The target was large ribosomal subunit protein uL24 from a Chloroflexota bacterium: MMKKIKVNDNVLIITGKDKGKKGKVQQVIPKKGKLLIEGLNIYKRHMKSQSETQQAGIIDKEMFVDISNVALIDPNNNEPAKVGISELKDKSKVRINKKTGEVIV

The starting design was a helical minibinder of 83 residues: PTRSDWLRMARQIEEITRKVAANSGSPRKAAELRRIGGQFAEALREAARRGDREPSPRVRDLRRQFEGLLRLMLRQIKEEMAQ

Co-folded model of the target and the binder:
Amino acid sequence: MMKKIKVNDNVLIITGKDKGKKGKVQQVIPKKGKLLIEGLNIYKRHMKSQSETQQAGIIDKEMFVDISNVALIDPNNNEPAKVGISELKDKSKVRINKKTGEVIV
Amino acid sequence: PTRSDWLRMARQIEEITRKVAANSGSPRKAAELRRIGGQFAEALREAARRGDREPSPRVRDLRRQFEGLLRLMLRQIKEEMAQ
């Protein structure tokens, strides 16, 4: 299944406390329907296990955002887009901006 | 963008190039898209190697050329599919 939102996309938060904020997608977690967005970090300090080899567990407490709460910002026009999937002759798929009909790379 | 961001973008350009070129009814346009797409992906990898924080003028120019040709080719492919 082709993803509508990919790493490095710019997105706009369209609901919730962070509505109106923009950011670049750093990570997509498809199984959970979540995104990690640069610049929307909420750091939480739960760093009580201080092993010498497990320091990676002290985590940037970045807030994951539900995919349904964002809109992709189309790089062609810098406007929020409704993303569609267009099927080509050989059944492969590309993302399109439903408003403009142009490809979203 | 980090080094891995630039590299991921390069792979994405190569993927869309392969998809669209394979569906084109014009061998000439398919070859042109592969050429421009290849140059664009390489420019993105060079940005990764340099540690660029912003797109260079070359990256911006290749993006413009690539997107313009891509838009034309997809319009043509969709018209062919509708016939």
């Amino acid at each position: 299944m082709m993803k509508k939102i990919k790493v490095n996309d710019n997105v706009l938060i369209i609901t919730g406390k962070d509505k109106g904020k923009k950011g670049k997608v750093q990570q997509v977690i498809p199984k959970k329907g979540k995104l990690l967005i640069e610049g929307l970090n909420i750091y939480k300090r739960h760093m009580k296990s201080q092993s010498e080899t497990q320091q990676a567990g002290i985590i940037d407490k970045e807030m994951f955002v539900d995919i349904s709460n964002v809109a992709l910002i189309d790089p062609n026009n810098n406007e929020p887009a409704k993303v569609g999937i267009s099927e080509l002759k050989d059944k492969s798929k590309v993302r399109i901006n439903k408003k403009t009909g142009e490809v979203i790379v | 963008p980090t080094r891995s961001d630039w590299l991921r973008m390069a792979r994405q350009i190569e993927e869309i190039t392969r998809k669209v070129a394979a569906n084109s009814g014009s061998p000439r346009k398919a070859a042109e898209l592969r050429r421009i797409g290849g140059q664009f992906a390489e420019a993105l990898r060079e940005a990764a190697r340099r540690g660029d924080r912003e797109p260079s003028p070359r990256v911006r120019d290749l993006r413009r050329q690539f997107e313009g040709l891509l838009r034309l080719m997809l319009r043509q492919i969709k018209e062919e599919m509708a016939q």

The site combined target strand residues, including N8, L88 and V94, with loop residues such as K89, D90, E102 and V103. From the binder's first helix, I16 rested on target V94, while K19 and N23 hydrogen bonded to the target backbone. From its third helix, L70 and L74 covered target V103, with charged pairs nearby.

All structures and binding outcomes here were computed, and none came from an assay. Each step made one mutation in the parent, meaning the best design up to that point.

The first step changed K to E at position 29, and the mutant looked like a wash in predicted binding. Neither side chain, on the binder's second helix, made lasting contact with the target. Some contacts shifted elsewhere: binder D5 paired with target K24, and binder I16 met target V103. Such shifts evidently need not signal a better design, and K29 stayed.

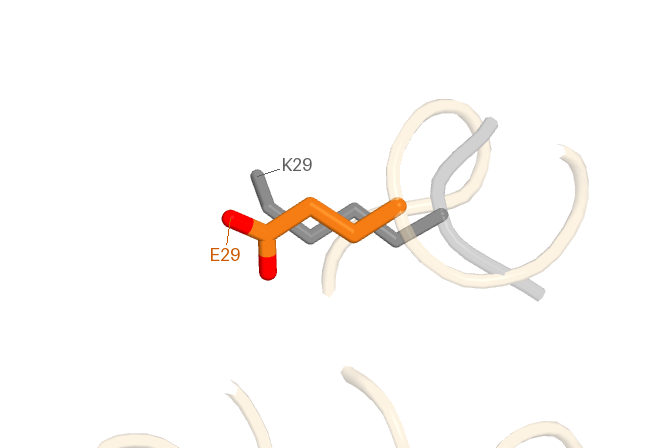
K to E at position 29, with the old side chain gray and the new one orange; target residues, blue in close-ups, are too distant to appear here. The close-ups each come from a single predicted structure, whose polar contacts are dashed; the discussion ignores those that don't recur across predictions.

Changing M to R at position 81 was predicted to disfavor binding. Near the end of the third helix, the methionine had lain against target L88 and K89, whereas the mutant could not be placed reliably. Arginine probably suited neither neighbor, bringing a positive charge to a leucine and a lysine. The parent was kept.

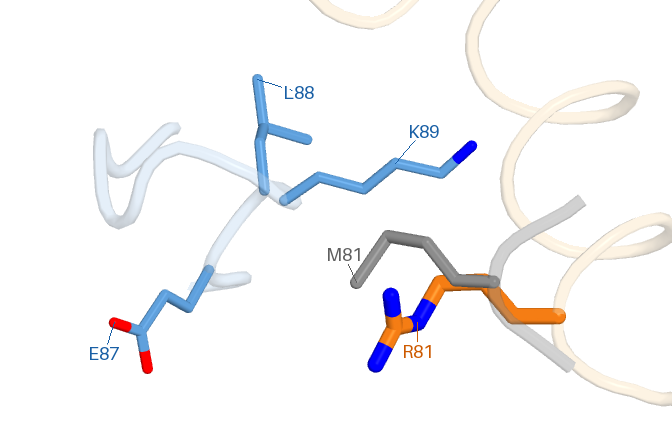
M to R at position 81, beside target E87, L88 and K89.

Relative to the parent, R to I at position 63 seemed to hinder complex formation in the model. This third-helix arginine had no persistent partner on the target, yet the mutant lacked a dependable binding arrangement. The contacts did not explain the loss, and R63 remained.

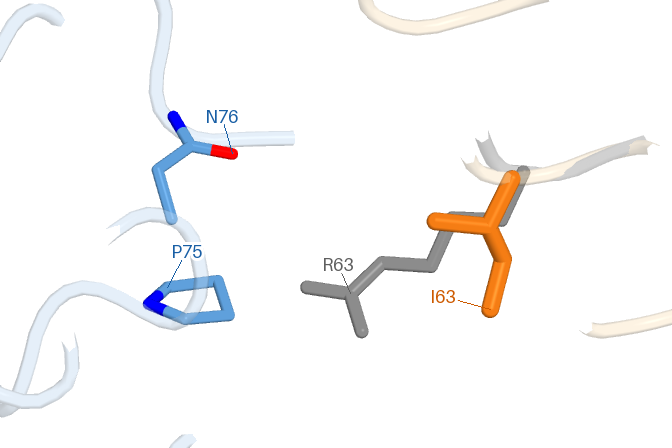
R to I at position 63, overlaid on the parent's pose near target P75 and N76.

With L to A at position 74 in place, the binder was expected to bind worse. The leucine had reached from the third helix to target V103, and without it the placement of the binder became uncertain. Alanine was likely too small to cover that hydrophobic surface, so the leucine was retained.

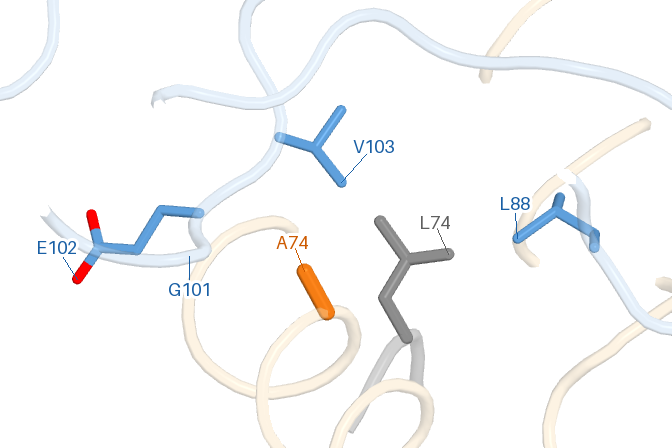
L to A at position 74, with target L88, G101, E102 and V103.

Predicted binding with E to D at position 80 worsened. The glutamate, late in the third helix, had formed a salt bridge with target K89, and the mutant gave no well-defined complex. Aspartate carries the same charge on a side chain one carbon shorter, which suggested that reach mattered here. E80 stayed.

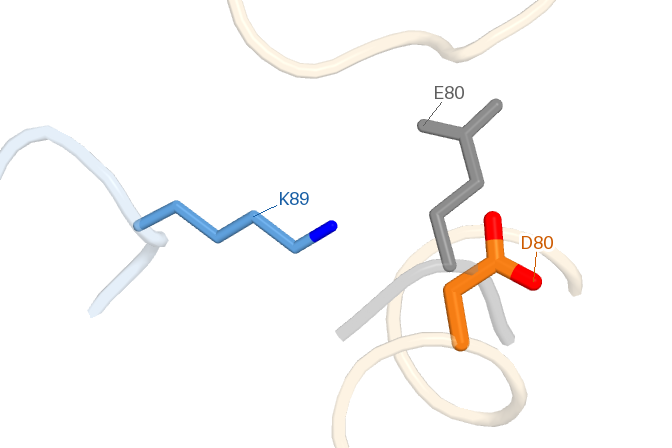
E to D at position 80, next to target K89.

The next mutant, R to N at position 8, looked like an improvement in predicted binding. The first-helix arginine had leaned on target V7, while the asparagine only grazed the target's own N8. Elsewhere, binder D5 gained a salt bridge to target K24, binder I16 and E67 met target V103 and N76 respectively, and binder M9 left target N8. A smaller, neutral residue may have let the helix settle, although several of these shifts had also accompanied the mutation at position 29. This design became the parent.

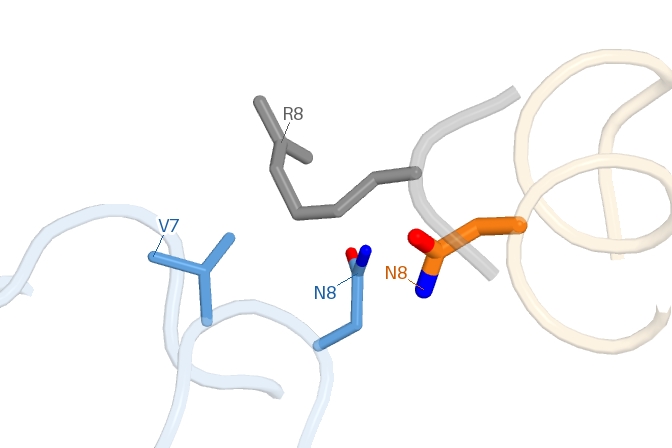
R to N at binder position 8, with target V7 and N8.

Near the start of the first helix, D to P at position 5 disfavored binding in the prediction. The aspartate's salt bridge to target K24 disappeared, and proline found no stable contact in its place. New packing between binder N23 and target K89 did not compensate. Losing the charge pair was the simplest explanation, and the mutation was dropped.

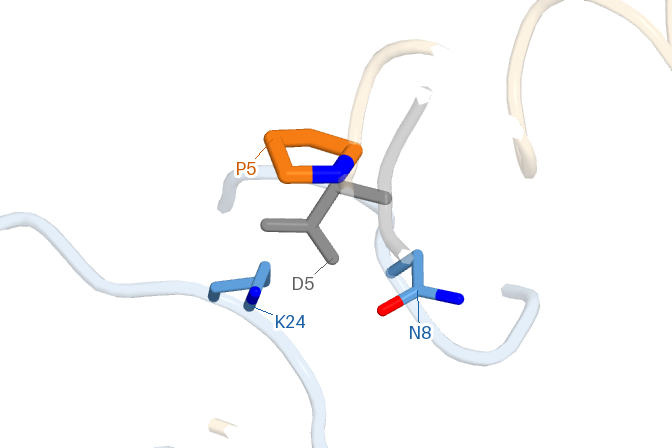
D to P at position 5, near target N8 and K24.

Compared with the parent, E to W at position 80 seemed to strongly disfavor the modelled complex. Glutamate had both lain along target K89 and paired with its charge, whereas the tryptophan variant had no trustworthy placement. A large ring offers plenty of surface, but it cannot make a salt bridge and may have been hard to accommodate. The parent stood.

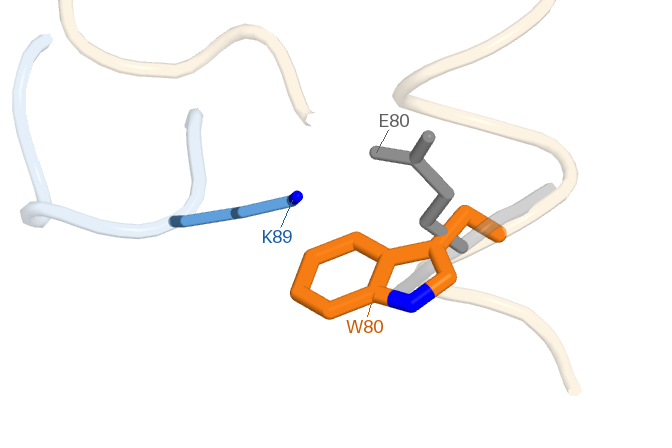
E to W at position 80, superimposed on the parent's pose beside target K89.

With Q to F at position 12, the binder was predicted to bind far worse. The glutamine, in the first helix, had rested on target V105, and the mutant yielded no convincing complex. Phenylalanine can seem a natural partner for valine, but its rigid ring may have been too bulky here, or the polar amide may have been needed. It was not carried forward.

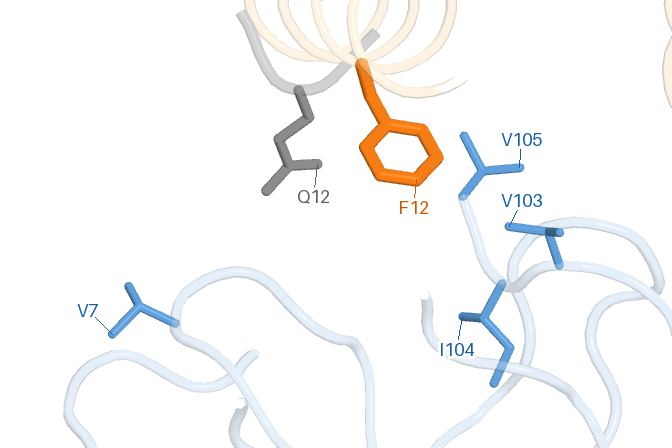
Q to F at position 12, among target V7, V103, I104 and V105.

Computed binding with E to G at position 80 worsened sharply. Glycine left no side chain to pack or pair with target K89, and the binder's position became unclear. Glycine also tends to destabilize helices, which may have added to the cost. Glutamate was again kept.

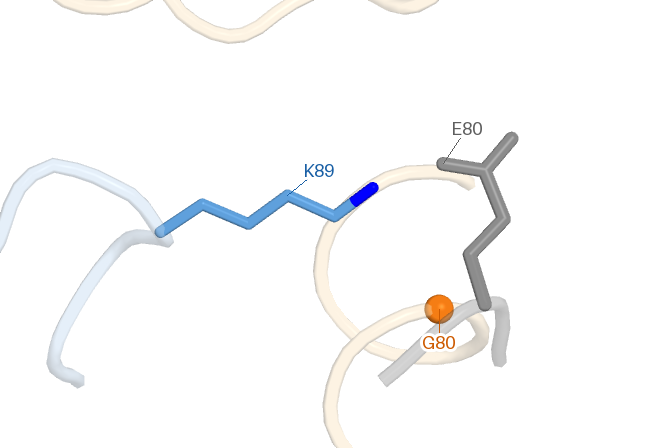
E to G at position 80, alongside target K89.

The mutant with K to Q at position 78 looked about as good as the parent in predicted binding. On the third helix, lysine had only brushed target S86, whereas glutamine hydrogen bonded to it. A hydrogen bond at an interface's edge often just replaces one made with water, which could explain the lack of benefit. K78 remained.

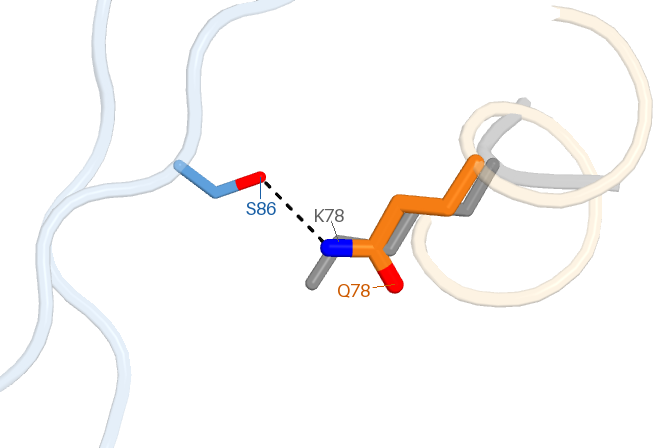
K to Q at position 78, near target S86.

Within the first helix, I to V at position 13 was predicted to favor binding. Isoleucine had sat against target V105, and the smaller valine scarcely reached it. Binder F66 now packed against that same target residue and binder E67 hydrogen bonded to target N76, although binder I16 lost contact with target V94. Trimming one carbon may have allowed the third helix to fit more closely, so the benefit perhaps arose away from the mutated residue. The valine design became the parent.

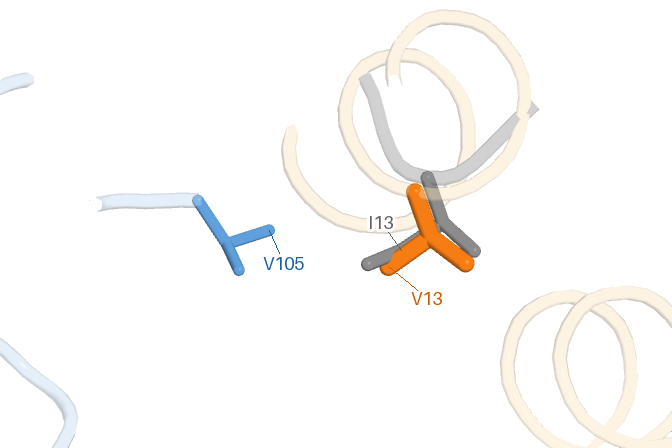
I to V at position 13, beside target V105.

Relative to this new parent, a repeat of M to R at position 81 seemed to greatly impair complex formation in the model. Methionine had still been lying on target L88 and K89, and the arginine variant again could not be positioned with confidence. Seeing this in two backgrounds strengthened the inference that the spot needed a nonpolar side chain. M81 stayed.

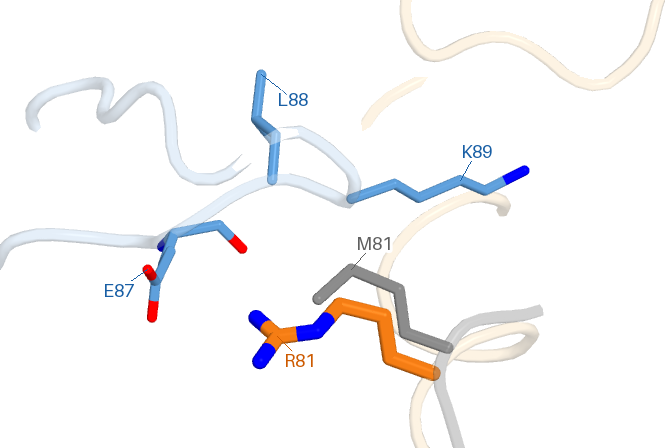
M to R at position 81, laid onto the parent's pose with target E87, L88 and K89.

With V to W at position 20 in place, binding was expected to be much poorer. The first-helix valine had made only glancing contact with target L88, and the mutant had no clear bound arrangement. Light contact does not imply spare room, and tryptophan probably crowded either the target or the binder's own helices. The valine was retained.

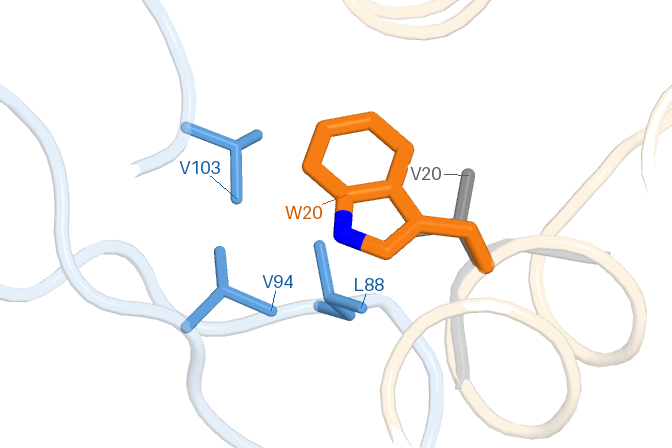
V to W at position 20, overlaid on the parent's pose near target L88, V94 and V103.

Modelled binding with K to R at position 78 declined. Lysine had skimmed target S86, while arginine also reached target I96 and G101, touching all of them only faintly. Meanwhile, the hydrogen bond from binder E67 to target N76 was lost. The larger group may have nudged the third helix without gaining a firm hold, and the parent was unchanged.

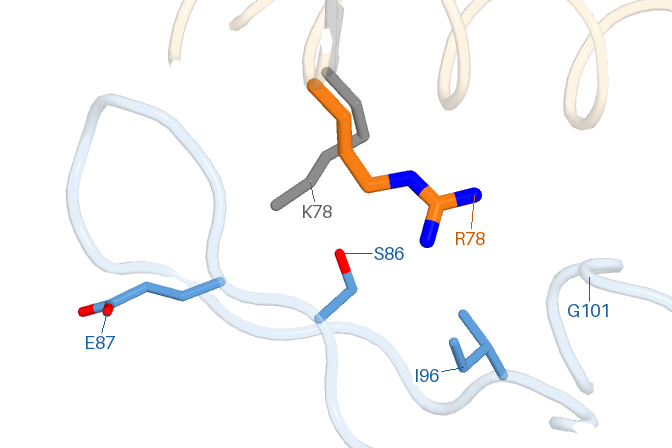
K to R at position 78, with target S86, E87, I96 and G101.

The mutant carrying E to N at position 67 looked like a gain in predicted affinity. The third-helix glutamate had hydrogen bonded to target N76 and packed against target N76 and V105, but it also sat close to the negative charge of target E102. Asparagine kept the hydrogen bond while giving up the packing and the charge. Relief from repulsion probably outweighed the lost contact, and this design became the parent.

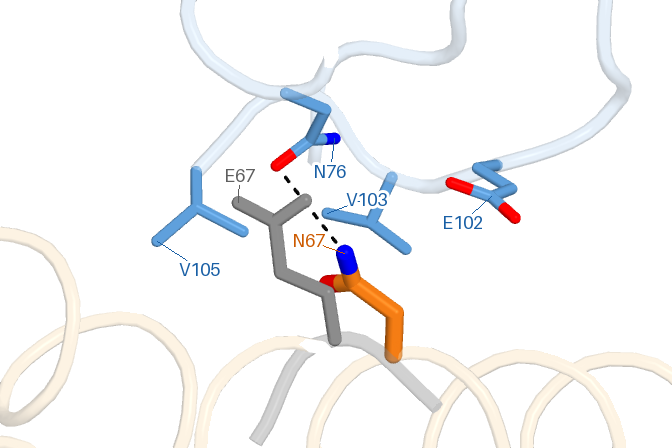
E to N at position 67, among target N76, E102, V103 and V105.

Changing E to I at position 80 was computed to disfavor binding. Isoleucine made no consistent target contact, so the salt bridge and packing with target K89 were gone. That lysine also lost its backbone hydrogen bond from binder N23 and its contact with binder I77. Together with the aspartate, tryptophan and glycine variants, this suggested that a long acidic side chain held the lysine in position. E80 was kept.

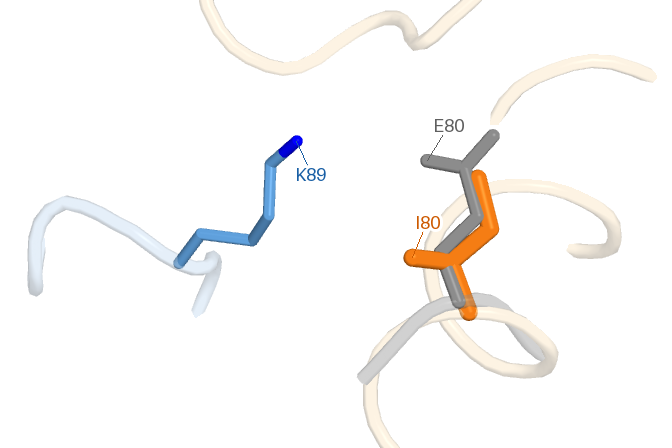
E to I at position 80, beside target K89.

Against the parent, R to K at position 71 seemed to leave predicted complex formation unaffected. The third-helix arginine had packed and formed a salt bridge with target E102. Lysine instead hydrogen bonded to the backbone of target T100 and rested on target G101. The two arrangements were apparently of similar value, and R71 remained.

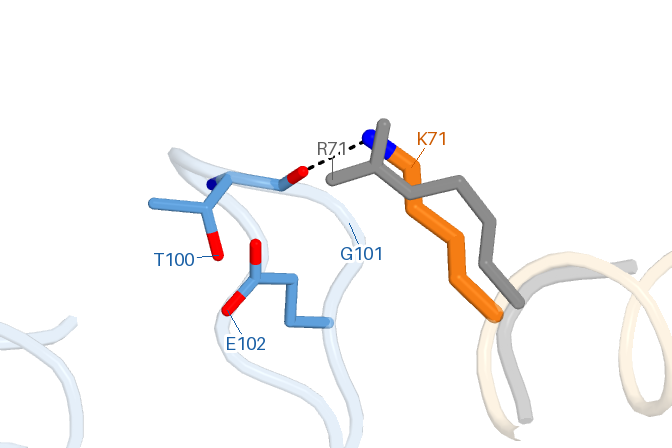
R to K at position 71, with target T100, G101 and E102.

With Q to N at position 12, the binder was predicted to bind better. Asparagine preserved the packing on target V105 and added a hydrogen bond to its backbone. Binder D5 also gained a hydrogen bond to target N10, binder M9 met target P75, and binder R63 bonded to the backbone of target N76, while binder F66 left target V105. In contrast to the bulky phenylalanine, a shorter amide may have let the surfaces approach more closely. The mutation was carried forward.

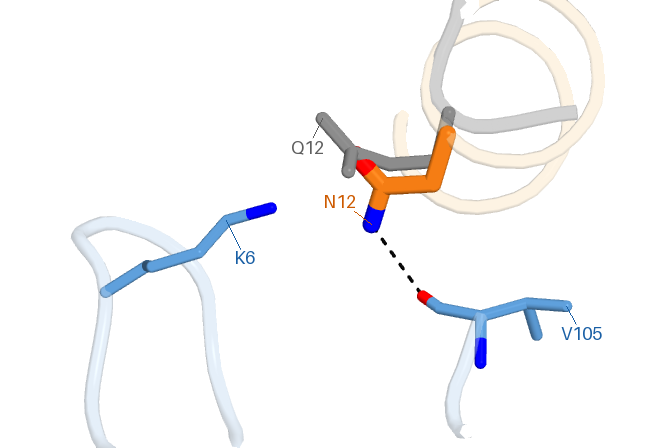
Q to N at position 12, near target K6 and V105.

The best design overall combined R to N at position 8, Q to N at position 12, I to V at position 13 and E to N at position 67. Its predicted binding was far better than that of the starting design, and its interface was modelled with confidence.

Its sequence was: PTRSDWLNMARNVEEITRKVAANSGSPRKAAELRRIGGQFAEALREAARRGDREPSPRVRDLRRQFNGLLRLMLRQIKEEMAQ

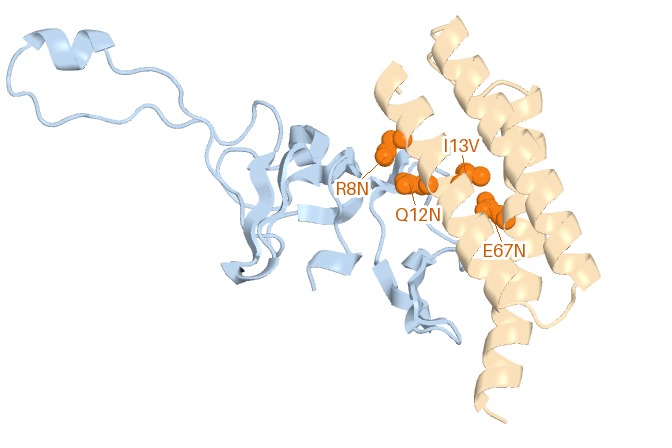
The whole final complex, with the target pale blue, the binder pale orange and the side chains that differ from the start as orange spheres.

For this target, the predictions favored a hydrophobic center shared between the binder's first and third helices. In the final model, binder M9, V13 and I16 surrounded target V105, binder I16 and L70 covered target V103, binder L74 met target V94, and binder M81 lay on target L88 and K89. Medium-sized nonpolar side chains suited these positions.

Around that center, the predictions favored complementary charges and compact amides. Binder D5 paired with target K24, and binder E80, the best residue tried at its position, paired with target K89. Binder R71 paired with target E102, though lysine served about as well. Asparagine was preferred at binder positions 8, 12 and 67, the last of which ended up hydrogen bonded to target E102, while binder K19 and N23 held the target backbone.

The predictions argued against large aromatic rings at binder positions 12 and 20, a negative charge at 67, proline at 5, alanine at 74, isoleucine at 63, and arginine at 78 or 81. They favored keeping the acidic anchors and hydrophobic cover intact while modestly shortening the side chains near target N8 and V105.